# Mutating a minibinder against a terminase domain protein

The surface this binder covers is mostly helical, with a basic stretch of lysines and arginines beside a more hydrophobic patch of valines and tyrosines. It belongs to the terminase ATPase subunit N-terminal domain-containing protein of Komagataeibacter nataicola. All structures and outcomes here come from computation, not from experiment.

Target sequence: MMTIMNEDYRDGFVDYLITHSLLETAKKYKMSESSVVNYKNRWFTKKDHEDFKKLRKDKRQEEFMKLYYEGFSQMEIAKNMNVTRSVVTYYKQKYIDAK

Starting minibinder, 94 residues: MRERLRRRIRGLTRRQLIGVGRFLISLVRMSESRRAARLARRRARELRRAIRRGASREELARLLLRALDDGFENPPEDVDIEEFAAMFEVAAAS

At the outset, the binder's helices 2 and 5 cover the patch around target Val87 and Tyr90, while its acidic loop residues pair with target Lys40, Arg56 and Lys57. Each round mutates the best binder so far, called the reference. Mutated residues are always the binder's, and the partners they touch are always the target's.

Round 1. R29Q replaces a helix 2 arginine that lies against target Asn82 and hydrogen bonds to its side chain and backbone. With R29Q in place, the target is predicted to be engaged better than by the starting design, and this variant becomes the reference. Gln29 has no steady partner. Binder Glu32 shifts its packing from Ser21 to Arg56, Glu77 gains Val37, and Met30 loses its backbone hydrogen bond to Arg60. These contacts do not explain the gain, though shedding a positive charge near a basic surface may help.

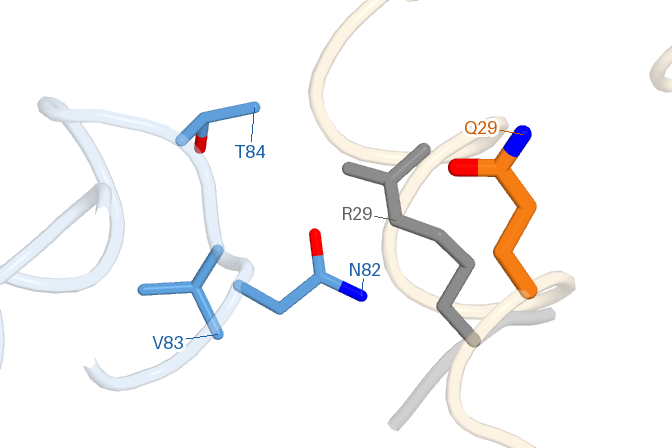
R29Q beside target Asn82, Val83 and Thr84, with the old side chain gray, the new one orange and target residues blue. Dashes in these pictures mark polar contacts in a single prediction; the description keeps to bonds found in a majority of the models.

Round 2. F23M+M30Q+M87D changes three hydrophobic contacts: Phe23 on target Val87, Met30 on Val83, and Met87 on Val87, Tyr90 and Tyr91. Following these mutations, the binder is expected to bind far more weakly, and the reference stays. No reliable complex emerges. Burying aspartate in a hydrophobic patch is a plausible cost, but the three effects cannot be separated.

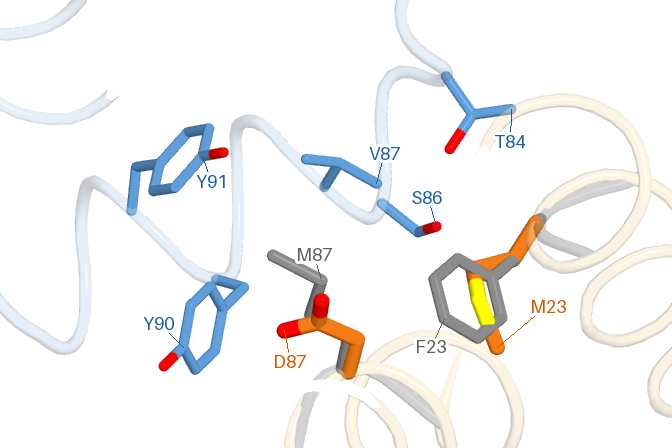
M87D and F23M laid onto the reference pose, near target Val87, Tyr90 and Tyr91.

Round 3. E32D shortens a loop glutamate that rests on target Leu22 and Arg56, hydrogen bonding to the backbone of the first and forming a salt bridge with the second. Carrying E32D, the binder is predicted to attach less firmly, so glutamate stays. Asp32 keeps both polar links but packs against Ser21 instead, while binder Arg35 picks up Val37. The extra methylene of glutamate probably matters for packing against Leu22 and Arg56.

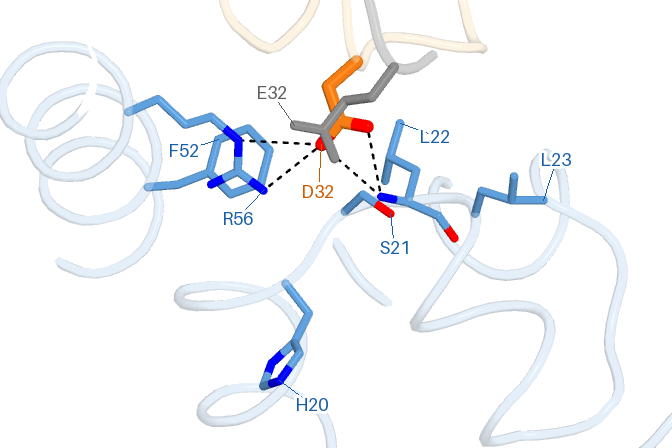
E32D with target Ser21, Leu22 and Arg56.

Round 4. E83S trims a helix 5 glutamate lying against target Lys57 and Tyr90. Judged against the reference, it confers greatly diminished predicted binding and is dropped. The binder can no longer be placed with confidence. Serine likely lacks both the reach to cover the tyrosine and the charge to complement the lysine.

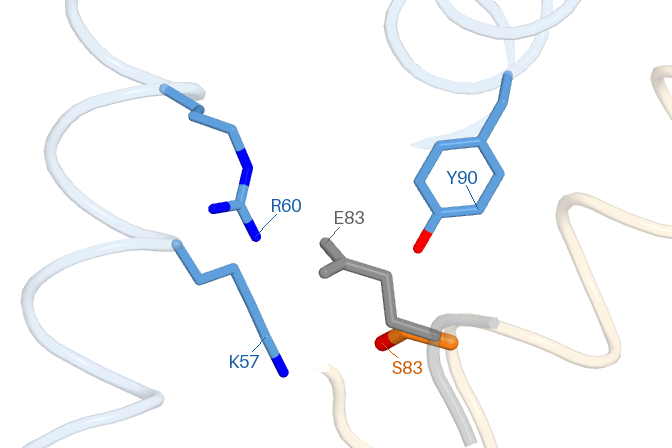
E83S laid onto the reference pose, near target Lys57, Arg60 and Tyr90.

Round 5. S26N+D78E+V79A alters three glancing contacts: Ser26 with target Thr84, Asp78 with Phe52 and Arg56, and Val79 with Lys53. With these in place, modelled engagement is far worse than for the reference, which stands. There is no dependable pose, and such light contacts do not explain the loss. The shape of the binder loop holding positions 78 and 79 may be involved.

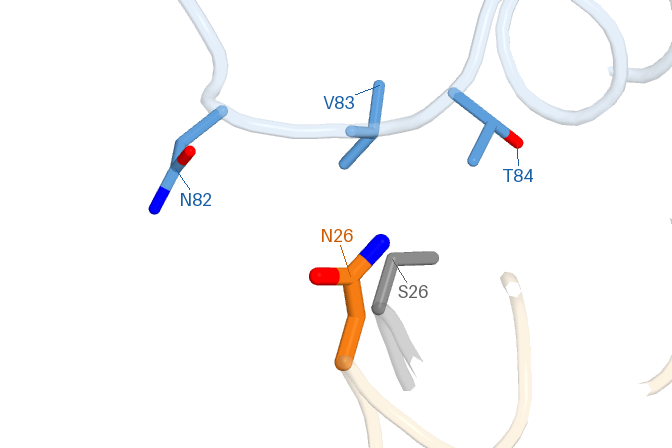
S26N laid onto the reference pose, near target Asn82, Val83 and Thr84.

Round 6. V79N changes only the loop valine that grazes target Lys53. Following V79N, predicted binding is far weaker, and valine is retained. The model finds no convincing placement. Since Val79 hardly meets the target, its branched, nonpolar side chain may serve to hold the acidic loop in shape.

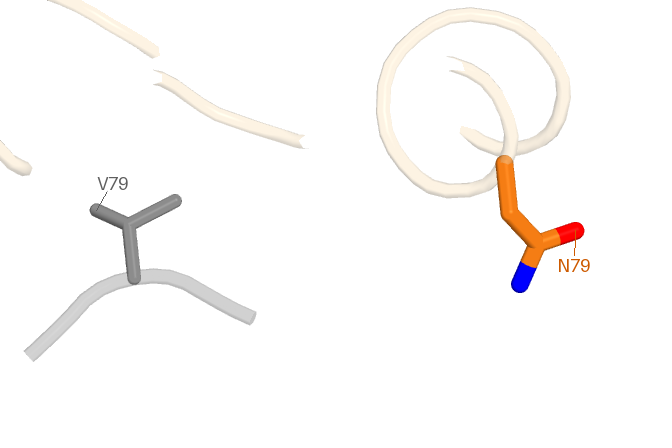
V79N laid onto the reference pose, with no target residue close enough to draw.

Round 7. E83G removes the side chain that leans on target Lys57 and Tyr90. Carrying it, the binder is expected to attach far less firmly, and the mutation is discarded. No settled pose appears. As with serine, lost reach and charge are the likely cause, and glycine may also loosen helix 5.

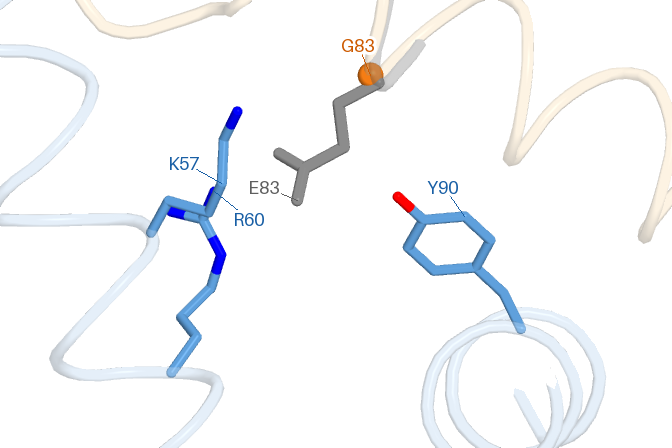
E83G laid onto the reference pose, near target Lys57, Arg60 and Tyr90.

Round 8. E32R+R35H+E77K reverses two charges: Glu32 pairs with target Arg56, and Glu77 pairs with Lys40 while touching Val37. Binder Arg35, in helix 3, has no steady partner. Against the reference, the set confers much poorer computed binding and is left behind. The complex is poorly defined, plausibly because two salt bridges give way to like charges facing each other.

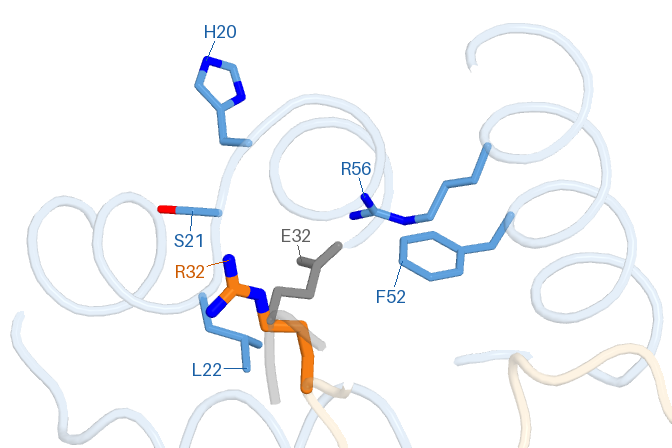
E32R with target Ser21, Leu22, Phe52 and Arg56.

Round 9. R34N+D78N+E83R changes Arg34, which brushes target Glu33, Asp78, which brushes Phe52 and Arg56, and Glu83, which lies on Lys57 and Tyr90. With these mutations, the target is predicted to be engaged far worse, so the reference holds. No trustworthy pose results. Arginine beside target Lys57 is a reasonable suspect, given the earlier losses at position 83, but it is not isolated here.

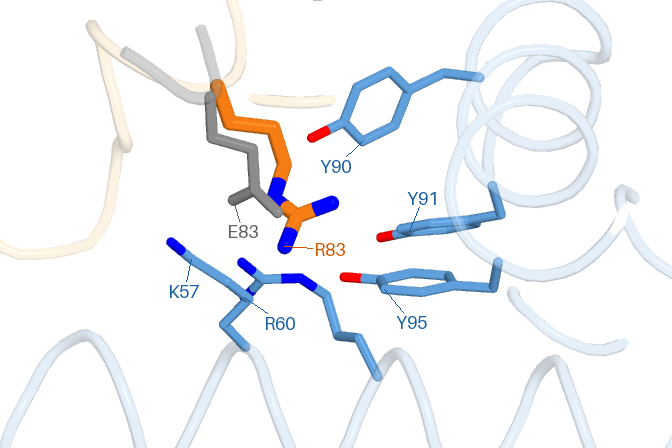
E83R laid onto the reference pose, near target Lys57, Arg60 and Tyr90.

Round 10. R22K+E77R+A91D replaces the glutamate paired with target Lys40, along with Arg22 and Ala91, which skim Thr84 and Ser86 respectively. Following this change, the binder is modelled as binding far more weakly, and nothing is kept. Its placement is uncertain. Repulsion between Arg77 and target Lys40 would fit, though the other mutations may contribute.

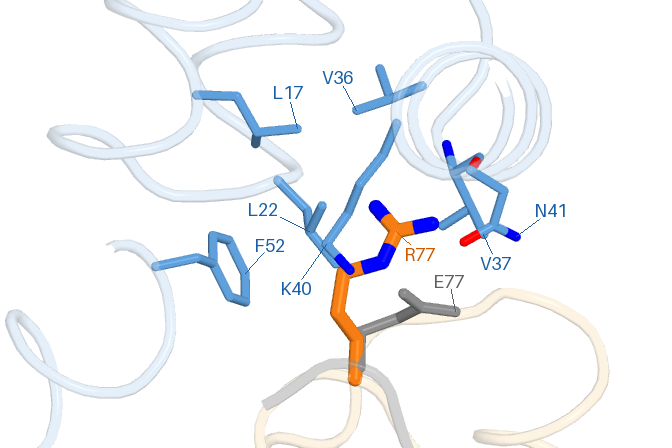
E77R laid onto the reference pose, near target Val37, Lys40 and Phe52.

Round 11. E32R, now alone, replaces the glutamate that links target Leu22 and Arg56. Carrying E32R, the binder is predicted to attach far less firmly, and Glu32 remains. There is no reliable pose, so this mutation alone could account for round 8. The series makes chemical sense: glutamate fits, aspartate keeps the charge with less reach, and arginine presumably repels Arg56.

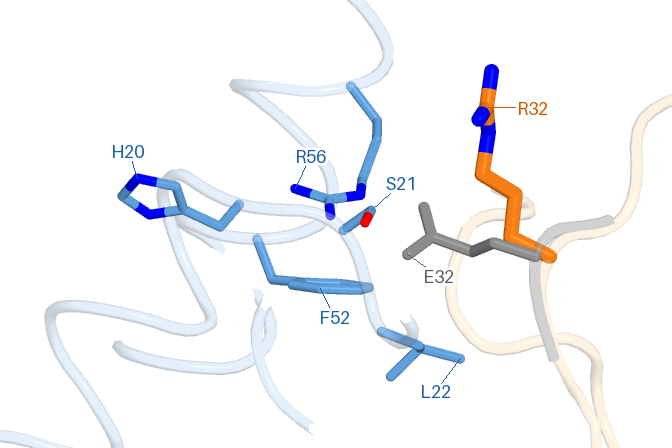
E32R with target His20, Leu22 and Arg56.

Round 12. S56D+E77A+V90R changes a loop serine with no steady partner, Glu77 on target Val37 and Lys40, and Val90, nestled among Ser86, Thr89 and Tyr90. Judged against the reference, the trio confers sharply diminished predicted binding and is set aside. The model settles on no clear complex. A long, charged arginine probably suits the valine's niche poorly, and losing the Lys40 salt bridge may add to the cost.

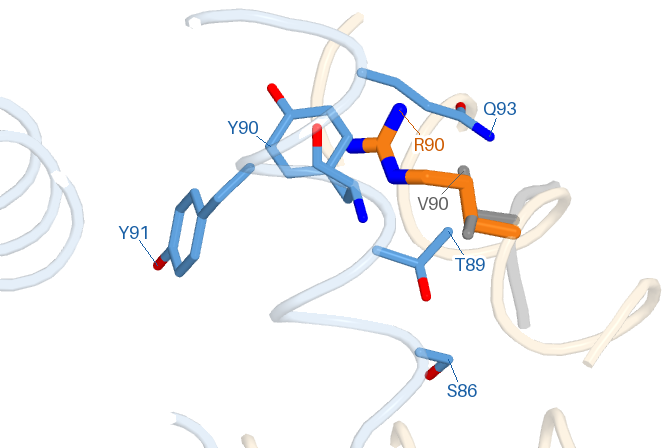
V90R laid onto the reference pose, near target Ser86, Thr89 and Tyr90.

Round 13. G19A+L39I+L64A alters helices 2, 3 and 4 at positions with no steady target contact. With these in place, the target is predicted to be engaged better, and all three pass into the new reference. The new side chains also lack steady partners. Elsewhere, binder Ser26 gains a hydrogen bond to the Thr84 backbone, and the Met30 backbone regains its bond to Arg60. Glu32 moves its packing from Arg56 back to Ser21, while Glu77 loses Val37 and its salt bridge to Lys40. The benefit looks indirect. Alanine may steady helix 2 better than glycine, but no single mutation can be credited.

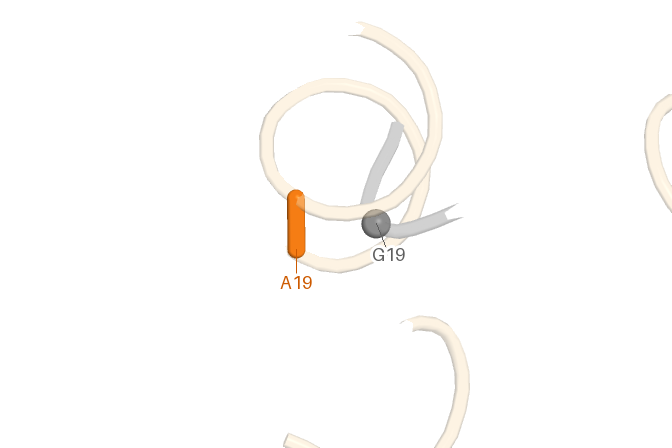
G19A, with no target residue close enough to draw.

Round 14. F23Y+S26G+D78Y changes Phe23 on target Val87, Ser26 at the Thr84 backbone, and Asp78. In the current reference, that aspartate lies against Arg56, Lys57 and Arg60, bonding to Lys57 through its own backbone and forming a salt bridge with Arg60. Following these mutations, expected binding is far weaker, and the reference stays. Tyr23 still covers Val87, but Gly26 only grazes Thr84. Tyr78 keeps the packing and hydrogen bonds to Arg60, without the salt bridge or the Lys57 bond. Binder Met30 loses its Arg60 bond and Met87 leaves Tyr91, although Arg34 gains a salt bridge to Glu33. The thinner polar network probably contributes to the loss.

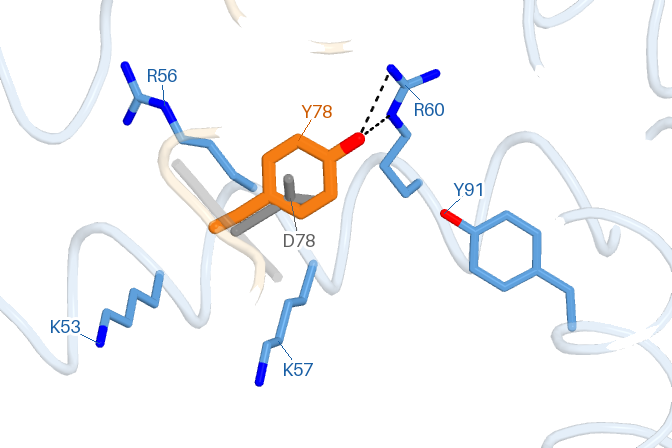
D78Y with target Arg56, Lys57 and Arg60.

Round 15. M30Q+E77D+A86E changes Met30 on target Arg60 and Val83, Glu77, now on Phe52, and Ala86 on Tyr90. Carrying these, the binder is predicted to attach less firmly, and they are not kept. Gln30 hydrogen bonds to Arg60 but gives up methionine's packing and backbone bond. Asp77 stays on Phe52, and Glu86 adds a hydrogen bond to Tyr90. Binder Ser26 loses its Thr84 bond, and Arg34 loses its packing on Leu23 and its backbone bond to Glu33. The new polar contacts apparently do not repay these losses.

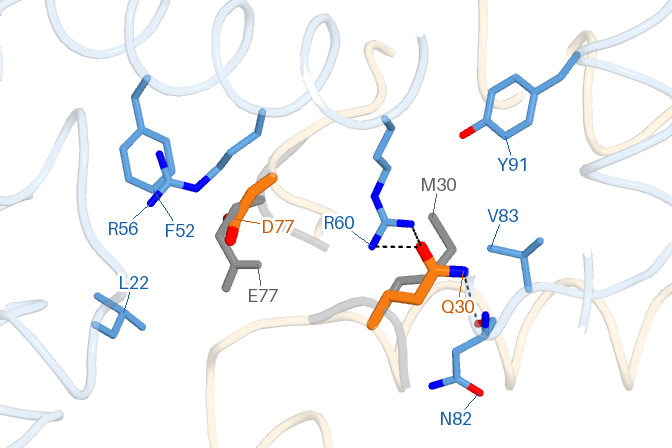
M30Q and E77D with target Phe52, Arg60 and Val83.

Round 16. E77Q+D78L+E83L neutralizes three acids. Glu77 rests on target Phe52, Asp78 pairs with Arg60, and Glu83 now bridges Lys57 and Lys94 while packing and hydrogen bonding with Tyr90. Relative to the reference, the set confers greatly reduced computed binding and is dropped. No credible pose is found, most likely because neutral side chains cannot replace the salt bridges to this basic surface.

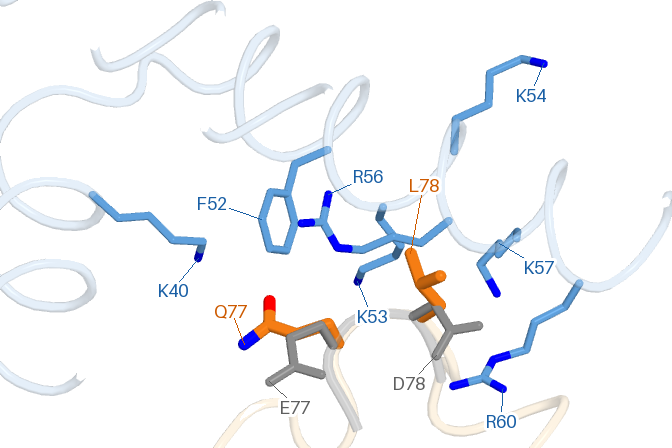
D78L and E77Q laid onto the reference pose, near target Phe52, Arg56, Lys57 and Arg60.

Round 17. F23L+E83D+M87I changes Phe23 on target Val87, Glu83 at Lys57, Tyr90 and Lys94, and Met87 on Tyr90 and Tyr91. With these in place, predicted engagement is far worse, and the reference stands. Leu23 moves to Ser86 and Tyr90, Asp83 keeps only the Lys94 bridge, and Ile87 has no steady contact. Binder Ser26 switches to the Thr84 side chain, Met30 gains Val87 but loses its Arg60 bond, and Arg34 trades Leu23 for a salt bridge to Glu33. Each mutation preserves chemical class, which suggests that length and shape matter too.

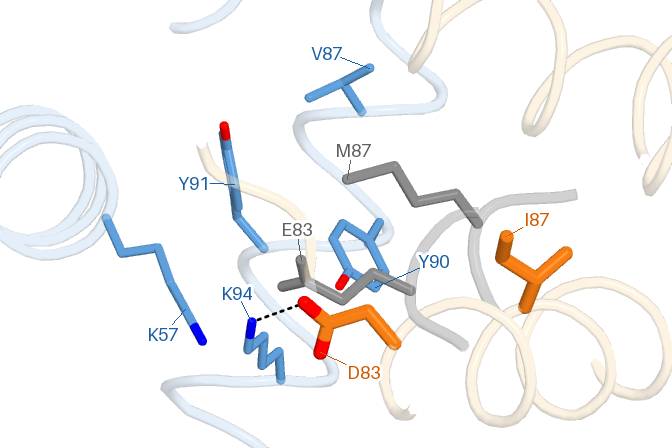
E83D and M87I with target Lys57, Tyr90, Tyr91 and Lys94.

Round 18. M30D+A86Q+V90I changes Met30 on target Arg60 and Val83, Ala86 on Tyr90, and Val90 on Ser86, Thr89 and Tyr90. Following these mutations, the binder is predicted to bind far more weakly, and they are discarded. Asp30 keeps the backbone bond and the Val83 contact, exchanging packing on Arg60 for a salt bridge. Gln86 and Ile90 retain the old partners, and binder Met87 gains Val87, but Ser26 and Arg34 lose the same contacts as in round 15. The contacts hardly explain so large a drop. Placing a charge against Val83, or crowding Tyr90, may be responsible.

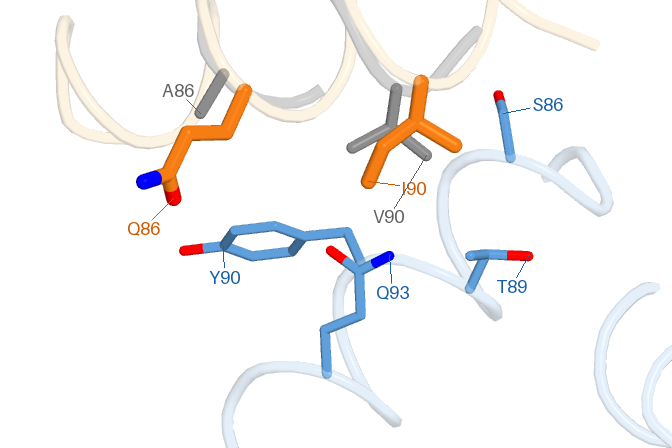
V90I and A86Q with target Ser86, Thr89, Tyr90 and Gln93.

The best design overall is the reference from round 13, carrying G19A+R29Q+L39I+L64A. It is predicted to bind far better than the starting design, and its modelled interface is a confident one.

Final sequence: MRERLRRRIRGLTRRQLIAVGRFLISLVQMSESRRAARIARRRARELRRAIRRGASREELARLALRALDDGFENPPEDVDIEEFAAMFEVAAAS

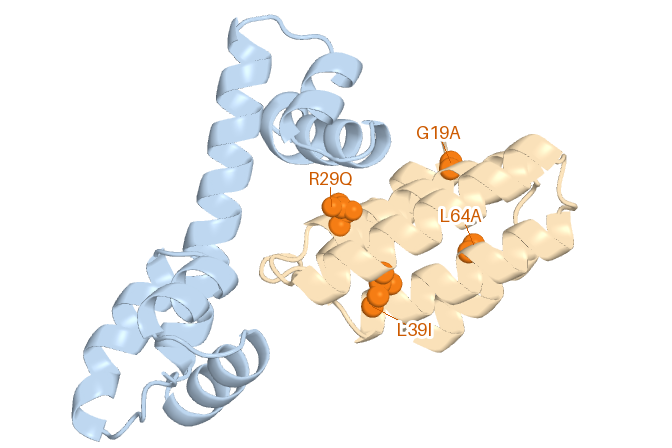
The whole final complex, with the target pale blue, the binder pale orange and the side chains that differ from the start as orange spheres.

The predictions favor a binder that meets this target's basic residues with acids of the right length. Single mutations make the clearest case for glutamate at binder position 32, reaching target Leu22 and Arg56, and at 83, reaching Lys57, Tyr90 and Lys94. They also favor valine at 79, perhaps for loop shape. Binder Asp78 and Asp80 add salt bridges to Arg60 and Lys57, though the first is changed only in combinations and the second is untested.

Over the hydrophobic patch, the models favor binder Phe23 on target Val87, Met30 on Val83 and Arg60, Met87 on Tyr90 and Tyr91, and compact Ala86 and Val90 around Tyr90, with Ser26 bonding to the Thr84 backbone. These preferences rest on contacts and combined mutations, so each is less certain. The predictions argue against reversing or removing the interface acids, shortening the key glutamates, and putting charges in place of the nonpolar contacts. Both predicted gains leave all of these residues intact and come from positions that end up with no steady target contact.